Tuning a minibinder against the biofilm protein TabA

The target is TabA from Celerinatantimonas: MLQGQLSEIALIEPITPTLGKILKSLLASLNADAPVGRYEVQGDKLFYTVSQDRTQPFAERRSECHRNYLDIQVVLSGEECYGYSLEPLEKVTEDLFNQCDLAFGQPRSERFVTLHCGEFIVFAPNCPHRPLIAIDDKPAEVKKAVIKVHRSLLSE

The starting binder has 64 residues: SRAAELAMAEAMFNQFMSEARNDKESQKIMRQIYELFKKGDMDFSEFMTHYYRQRSRYYEKLAQ

Predicted starting complex, target first:
Amino acid sequence: MLQGQLSEIALIEPITPTLGKILKSLLASLNADAPVGRYEVQGDKLFYTVSQDRTQPFAERRSECHRNYLDIQVVLSGEECYGYSLEPLEKVTEDLFNQCDLAFGQPRSERFVTLHCGEFIVFAPNCPHRPLIAIDDKPAEVKKAVIKVHRSLLSE
Amino acid sequence: SRAAELAMAEAMFNQFMSEARNDKESQKIMRQIYELFKKGDMDFSEFMTHYYRQRSRYYEKLAQ
């Protein structure tokens, strides 16, 4: 799973120049002072959202995946734990791909990572992820950005 | 806050349902998105993503 921090985009740029360019272009906007909202960068192919959210205990969070978009999830303030898997969802329990580019389901061999302010994680299309898991099951405020990158921008 | 997000999502939802009052399919999809958000199965960032995508699809359909 690709992880990094906004202060060190150069470390991931040789691996994925496209995502490196995207993160660099948004760097001035990706901070704790960013207003909540939705921001188009390249129509519906590239946009991001900024939200003030609240983490919840693991038992209340669901694993999900997207088919057509890659997520770059960025913590702007606070902390967030993510579940993820290196395998597709074992069982899709709610299929909304045609409606919302979204499905929920049962992950296989789930792993966990905690992101802190200024850190980001990339979830490729079809990669299961469980966002907004609370640290030690203790709900807390988190401010985050989610950059949505349509898979057509990832060729070449 | 969660309370502010719920209030904003409700206002956005009601606005779209009024705009798309003659399109049951679009209303059904938006209700699914809104209910997922209200249940906590979808965070506010994802709700905004899907809300604006569905709204854009609706207006593209009208322009044809």
């Amino acid at each position: 799973m690709l992880q990094g921090q906004l202060s060190e985009i150069a470390l991931i740029e040789p691996i994925t120049p496209t995502l490196g360019k995207i993160l660099k272009s948004l760097l001035a906007s990706l901070n704790a002072d960013a207003p909540v909202g939705r921001y188009e960068v390249q129509g519906d192919k590239l946009f991001y959202t900024v939200s003030q959210d609240r983490t919840q205990p693991f038992a209340e969070r669901r694993s999900e995946c997207h088919r057509n978009y890659l997520d770059i999830q960025v913590v702007l303030s606070g902390e967030e734990c993510y579940g993820y898997s290196l395998e597709p969802l074992e069982k899709v329990t709610e299929d909304l791909f045609n409606q919302c580019d979204l499905a929920f389901g049962q992950p296989r061999s789930e792993r966990f990572v905690t992101l802190h302010c200024g850190e980001f994680i990339v979830f490729a299309p079809n990669c299961p992820h469980r966002p907004l898991i609370a640290i030690d099951d203790k709900p807390a405020e988190v401010k985050k950005a989610v950059i949505k990158v349509h898979r057509s921008l990832l060729s070449e | 806050s969660r309370a502010a997000e719920l209030a904003m999502a409700e206002a956005m939802f009601n606005q779209f349902m009024s705009e798309a009052r003659n399109d049951k399919e679009s209303q059904k999809i938006m209700r699914q998105i809104y209910e997922l958000f209200k249940k906590g199965d979808m965070d506010f960032s994802e709700f905004m993503t899907h809300y604006y995508r569905q709204r854009s699809r609706y207006y593209e359909k009208l322009a044809q």

The site on TabA spans strands carrying Gly37, Arg38, Phe47 and Thr49 through Arg54, along with loops carrying Arg62 and Leu132, and a helical stretch at Gln99 and Cys100. The binder meets it mainly through its second and third helices and the loop between them.

All structures and outcomes here are computed, with nothing measured in an assay. Each candidate is built on the best design so far, called the baseline, and compared with it.

Q: Is predicted binding worse or better with Tyr52Phe?

A: Worse. Tyr52, on the binder's third helix, rests against target Arg38. Phenylalanine removes only the hydroxyl, but this candidate cannot be placed reliably on TabA, so there are no new contacts to explain the loss.

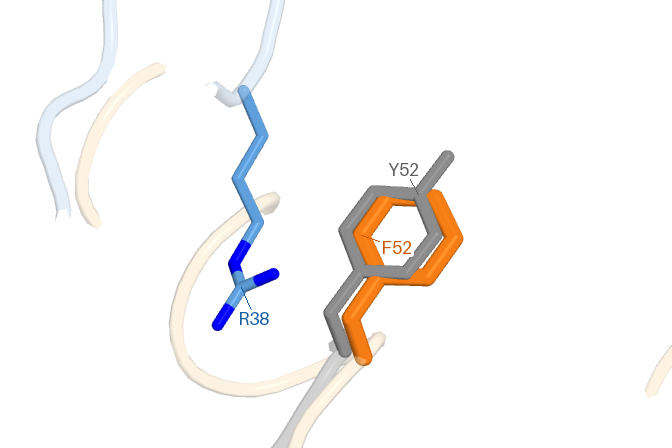
Tyr52Phe beside target Arg38, with the old side chain gray, the new one orange and the target blue. Here and below, any dashes link polar atoms that lie close in one sampled model; the text counts only contacts that most of the models share.

Q: The computed verdict on Ser45Ala?

A: Detrimental. Ser45, early in the third helix, hydrogen-bonds to target Thr49. Alanine cannot make that bond, which may matter in the starting design, though the modelled complex is too uncertain to tell.

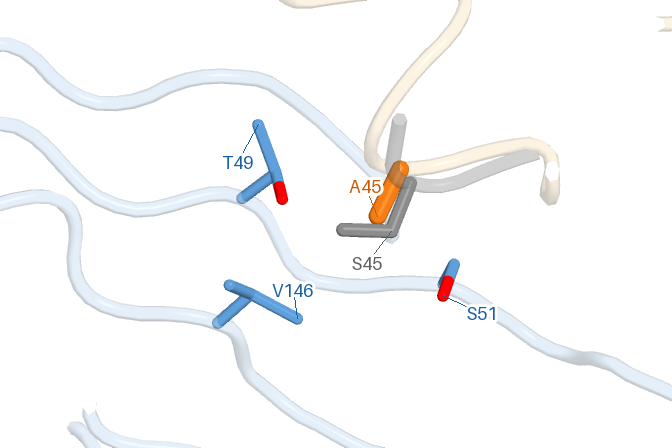
Ser45Ala with target Thr49, Ser51 and Val146.

Q: Briefly: Met48Phe and predicted binding?

A: Impairs it. Met48, on the third helix, lies against target Gly37 and Thr49. A rigid ring may fit these strands poorly, but no dependable binding arrangement emerges to confirm that. The starting design remains the baseline.

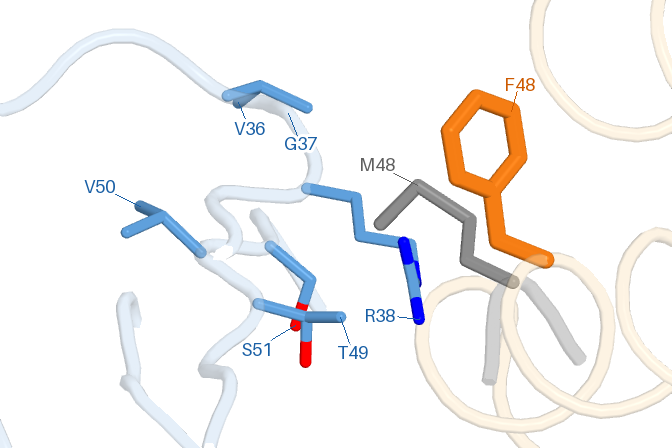
Met48Phe with target Gly37, Thr49 and Ser51.

Q: Is the His50Gln candidate expected to be a poorer binder than the baseline?

A: No, a far better one, and it becomes the baseline. At this third-helix position, both residues touch target Cys100 and hydrogen-bond to its backbone. The contacts alone do not explain the gain; perhaps the flexible amide makes that bond with better geometry.

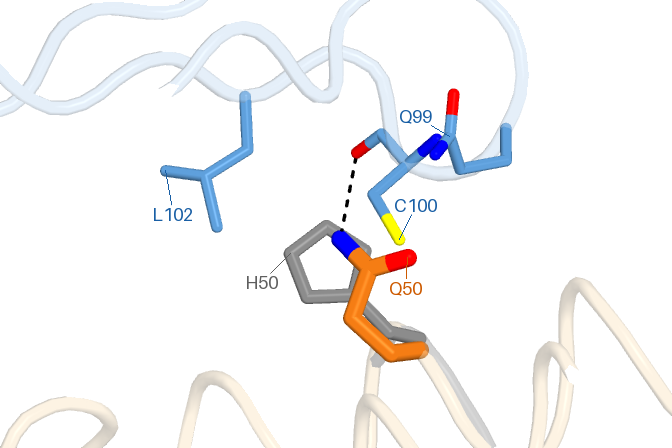
His50Gln with target Gln99, Cys100 and Leu102.

Q: Is modelled binding worse or better with Met8Arg/Asp43Gly?

A: Better, and both mutations carry forward. On the first helix, Met8 has no consistent contact and Arg8 only grazes target Val36. In the loop, Asp43 touches target Leu132 and forms a salt bridge with target Lys144, but sits near the similarly charged target Asp53.

Glycine gives up the bridge and just brushes target Asp53 and Leu132. Meanwhile, binder Ser45 gains a backbone hydrogen bond to target Asp53, and binder Met48 reaches target Ser51. Relief of charge repulsion is plausible, though this pair cannot separate the two mutations.

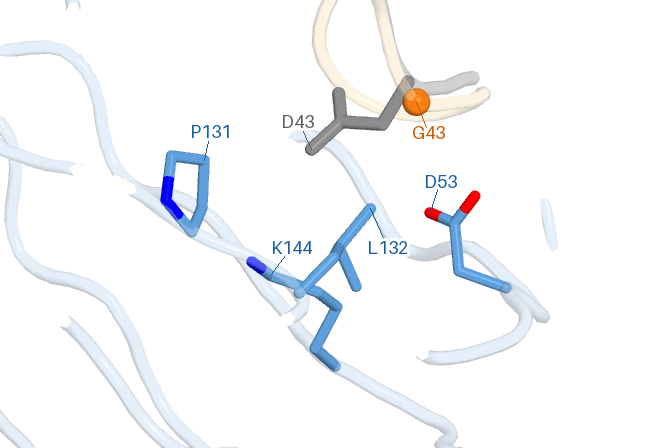
Asp43Gly with target Asp53, Leu132 and Lys144.

Q: The predicted verdict on Tyr52Phe in this baseline?

A: Neutral, so tyrosine stays. Either ring lies against target Arg38. The hydroxyl appears dispensable here, perhaps because the improved interface can absorb a change that the starting one cannot.

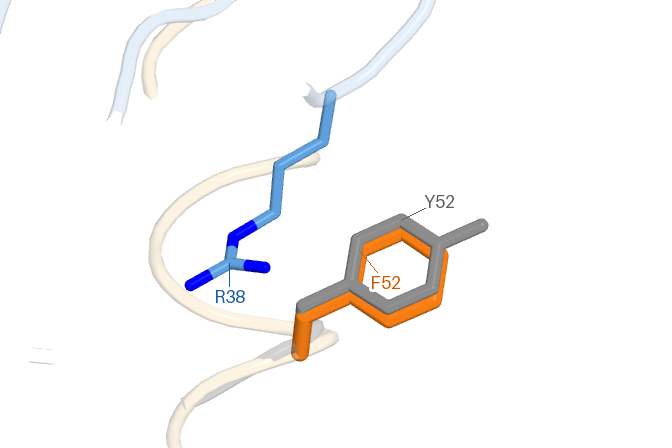
Tyr52Phe with target Arg38.

Q: Briefly: Phe44Ile/Arg57Lys and computed binding?

A: No appreciable effect, and neither third-helix mutation is kept. Ile44 trades packing against target Val36 for Asp53, while retaining the contact with target Ser51 and its backbone bond to Asp53. Lys57, like arginine, bonds to the backbone of target Gln99. Binder Arg2 gains a salt bridge to target Asp53 as binder Ser45 loses its bond there, so gains and losses may cancel.

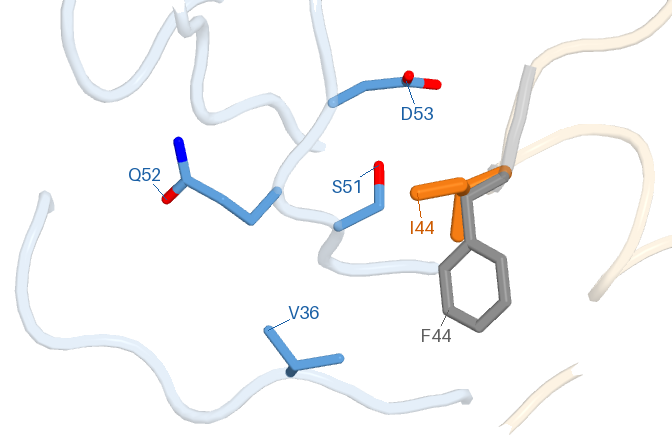
Phe44Ile with target Val36, Ser51 and Asp53.

Q: Is Ser45Ala predicted to make a poorer binder than the current baseline?

A: No, an equivalent one, and serine stays. Alanine loses the bond to target Thr49 but keeps the backbone bond to target Asp53, which needs no hydroxyl. The starting design lacks that second bond, which may explain its greater sensitivity.

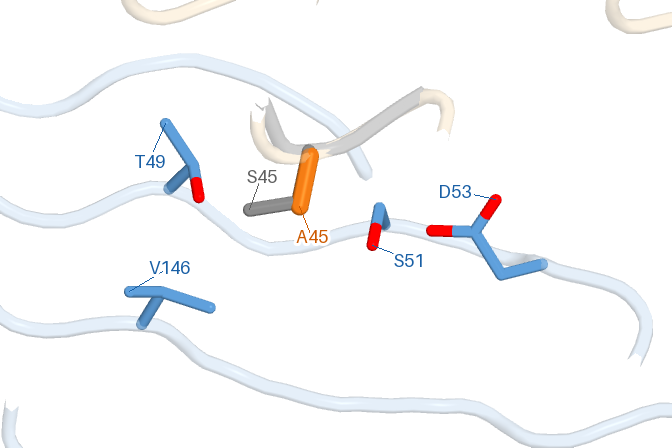
Ser45Ala with target Thr49, Ser51, Asp53 and Val146.

Q: Is predicted binding worse or better with Gln32Tyr?

A: Neither; it is about the same. Gln32, on the second helix, skims target Glu94, Leu96 and Gln99. Tyrosine settles against the first two and hydrogen-bonds to Glu94. The added contacts bring no evident benefit, and the baseline stands.

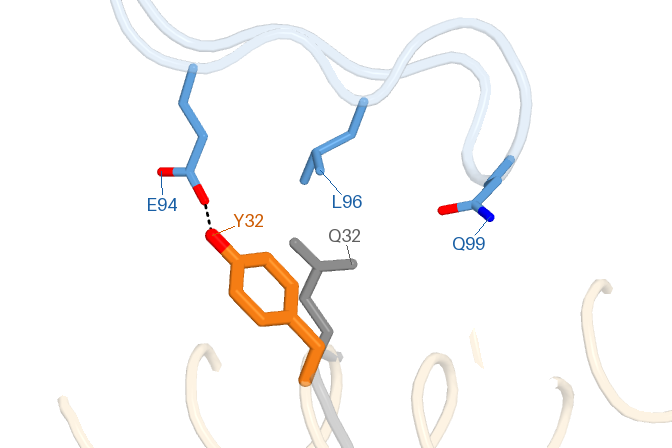
Gln32Tyr with target Glu94, Leu96 and Gln99.

Q: The modelled verdict on Met48Gln?

A: Neutral, so methionine stays. Glutamine still lies against target Gly37 and Thr49, exchanging contact with target Ser51 for hydrogen bonds to the backbones of target Gly37 and Val50. A polar side chain of similar length seems acceptable when its amide finds partners.

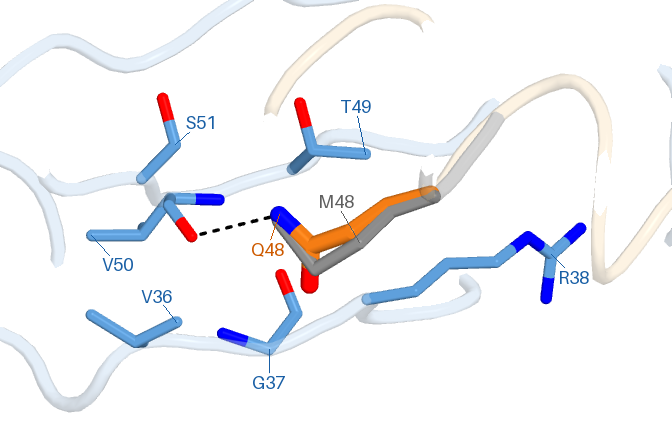
Met48Gln with target Gly37, Thr49, Val50 and Ser51.

Q: Briefly: Ile33Phe/Asp41Glu and expected binding?

A: Impairs it severely, and both are dropped. Position 33, on the second helix, still touches target Cys100, and loop position 41 keeps its salt bridge to target Arg62. However, binder Leu36 loses contact with target Phe104. Either larger side chain might push this region out of place.

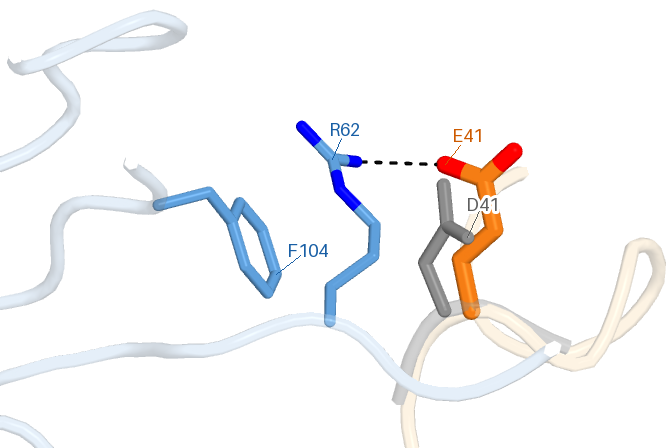
Asp41Glu with target Arg62 and Phe104.

Q: Is the Ser45Ala/Gln50Lys candidate predicted to be a poorer binder than the baseline?

A: Yes, far poorer, and it is set aside. Lys50 bonds to the backbones of target Cys100 and Asp101 but brings a positive charge near target Lys148. Binder Arg53 and Gln54 lose their bonds to the backbones of target Cys100 and Gln99, respectively. Ala45 again gives up the bond to target Thr49, but Ser45Ala alone is neutral in this baseline, making lysine the likelier cause, possibly through repulsion.

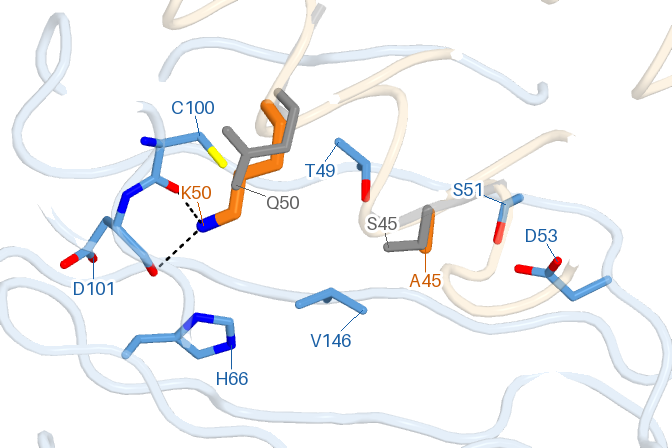
Ser45Ala/Gln50Lys with target Thr49, Asp53, Cys100 and Asp101.

Q: Is computed binding worse or better with Arg8Ala?

A: Neither, and arginine stays. Alanine loses the glancing contact with target Val36 at no apparent cost. This suggests that the earlier paired gain owes more to Asp43Gly than to the arginine, although removing Met8 could also have helped.

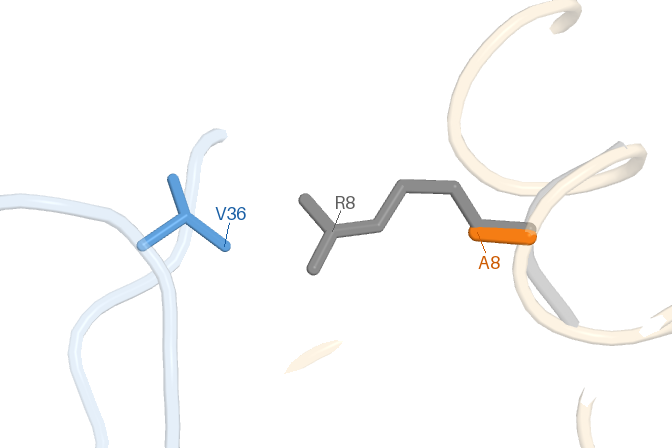
Arg8Ala with target Val36.

Q: The predicted verdict on Phe44Tyr/Met48Leu?

A: Neutral, leaving the baseline unchanged. Tyr44 reproduces phenylalanine's contacts with target Val36, Ser51 and Asp53. Leu48 covers target Gly37 and Thr49 but no longer reaches Ser51. These conservative swaps seem to preserve enough packing across the strands.

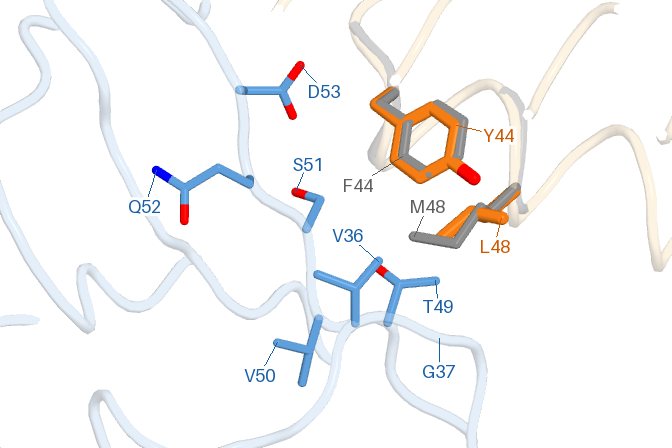
Phe44Tyr/Met48Leu with target Val36, Gly37, Thr49 and Ser51.

Q: Briefly: Glu5Asn and modelled binding?

A: Improves it, giving a new baseline. Glu5, on the first helix, hardly reaches target Gln52, whereas asparagine hydrogen-bonds to its backbone. Binder Ser1 also gains contact with target Gln52 and bonds to target Glu141, although binder Ser45 loses its bond to target Asp53. A neutral amide probably suits this acidic neighborhood better than a carboxylate.

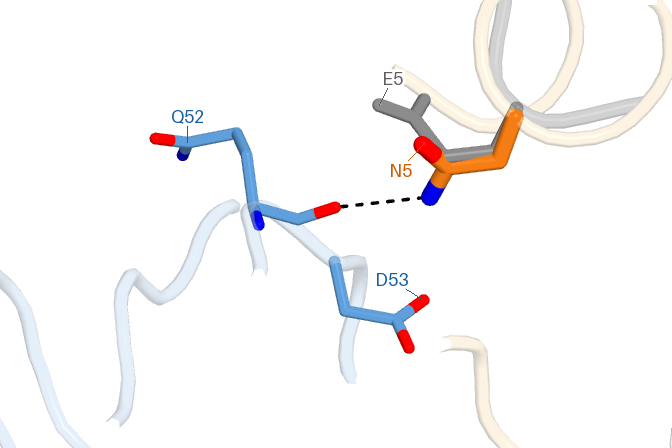
Glu5Asn with target Gln52 and Asp53.

Q: Is the Asp41Glu/Gln50Glu candidate expected to be a poorer binder than the baseline?

A: Yes, much poorer, and neither mutation is kept. Glu41 retains the salt bridge with target Arg62 but approaches the negative target Glu94. Glu50 still touches target Cys100, but its hydrogen bond moves from that residue's backbone to target Asp101's. Either could be responsible: both candidates containing Asp41Glu fare badly, but it is never tested alone.

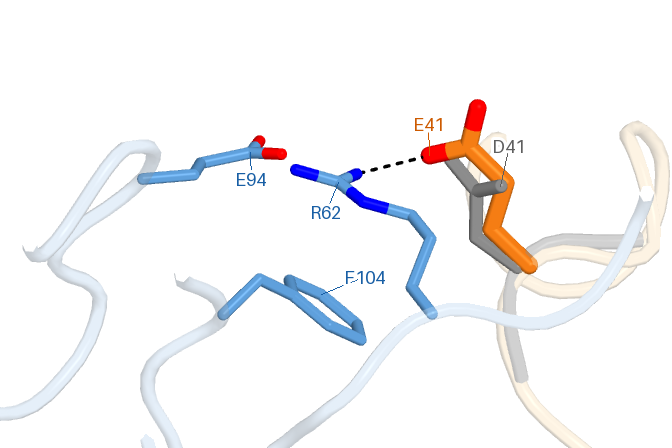
Asp41Glu with target Arg62, Glu94 and Phe104.

Q: Is predicted binding worse or better with Gly40Lys/Arg53Leu?

A: Worse, so the baseline holds. In the loop, Lys40 keeps glycine's backbone bond to target Arg61 and adds one to target Gln56. On the third helix, Leu53 meets target Asp44, Phe47 and Tyr69 but abandons arginine's packing and hydrogen bond at target Cys100. Losing that bond, or glycine's flexibility, may outweigh the new contacts.

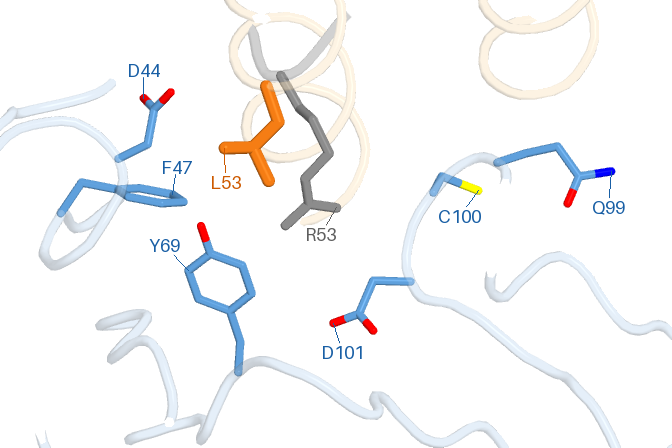
Arg53Leu with target Asp44, Phe47, Tyr69 and Cys100.

The best design overall carries Glu5Asn/Met8Arg/Asp43Gly/His50Gln. It has a confidently modelled interface and is predicted to bind far better than the start.

Its sequence is: SRAANLARAEAMFNQFMSEARNDKESQKIMRQIYELFKKGDMGFSEFMTQYYRQRSRYYEKLAQ

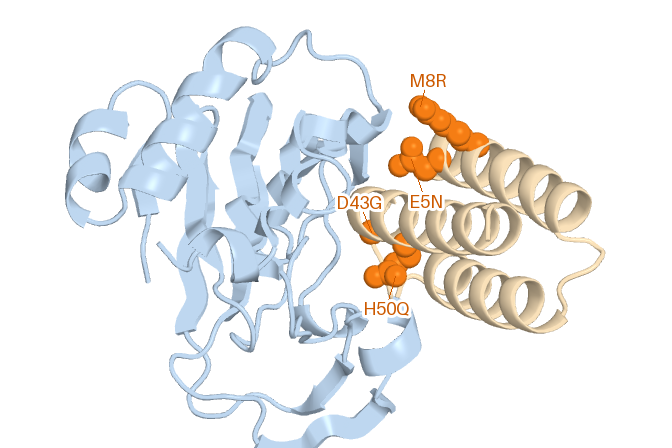
The final complex, with TabA pale blue, the binder pale orange and the mutated side chains as orange spheres.

What does TabA want from a binder? The predictions favor hydrogen-bond donors facing the backbone of target Gln99 and Cys100. The clearest preference is for neutral glutamine at binder position 50, accompanied by Arg53, Gln54 and Arg57. Near the acidic target Asp53, they favor uncharged binder residues, with asparagine at 5 and probably glycine at 43.

Across the strands, binder Phe44, Met48, Thr49 and Tyr52 supply packing, and Ser45 adds a hydrogen bond. In the improved interface, the predictions accept an aromatic or bulky hydrophobic residue at 44, methionine, leucine or glutamine at 48, and either tested ring at 52. Binder Ile29, Ile33 and Leu36 provide aliphatic packing from the second helix, while Gly40 and Asp41 engage target Arg61 and Arg62.

The predictions argue against a charge at binder position 50, larger residues at 33 and 41, and replacing Gly40 and Arg53, though these warnings all come from paired mutations. Phenylalanine at 48 is also disfavored, at least in the starting design. Extra contacts alone are no guarantee of better predicted binding, particularly when they bring like charges together.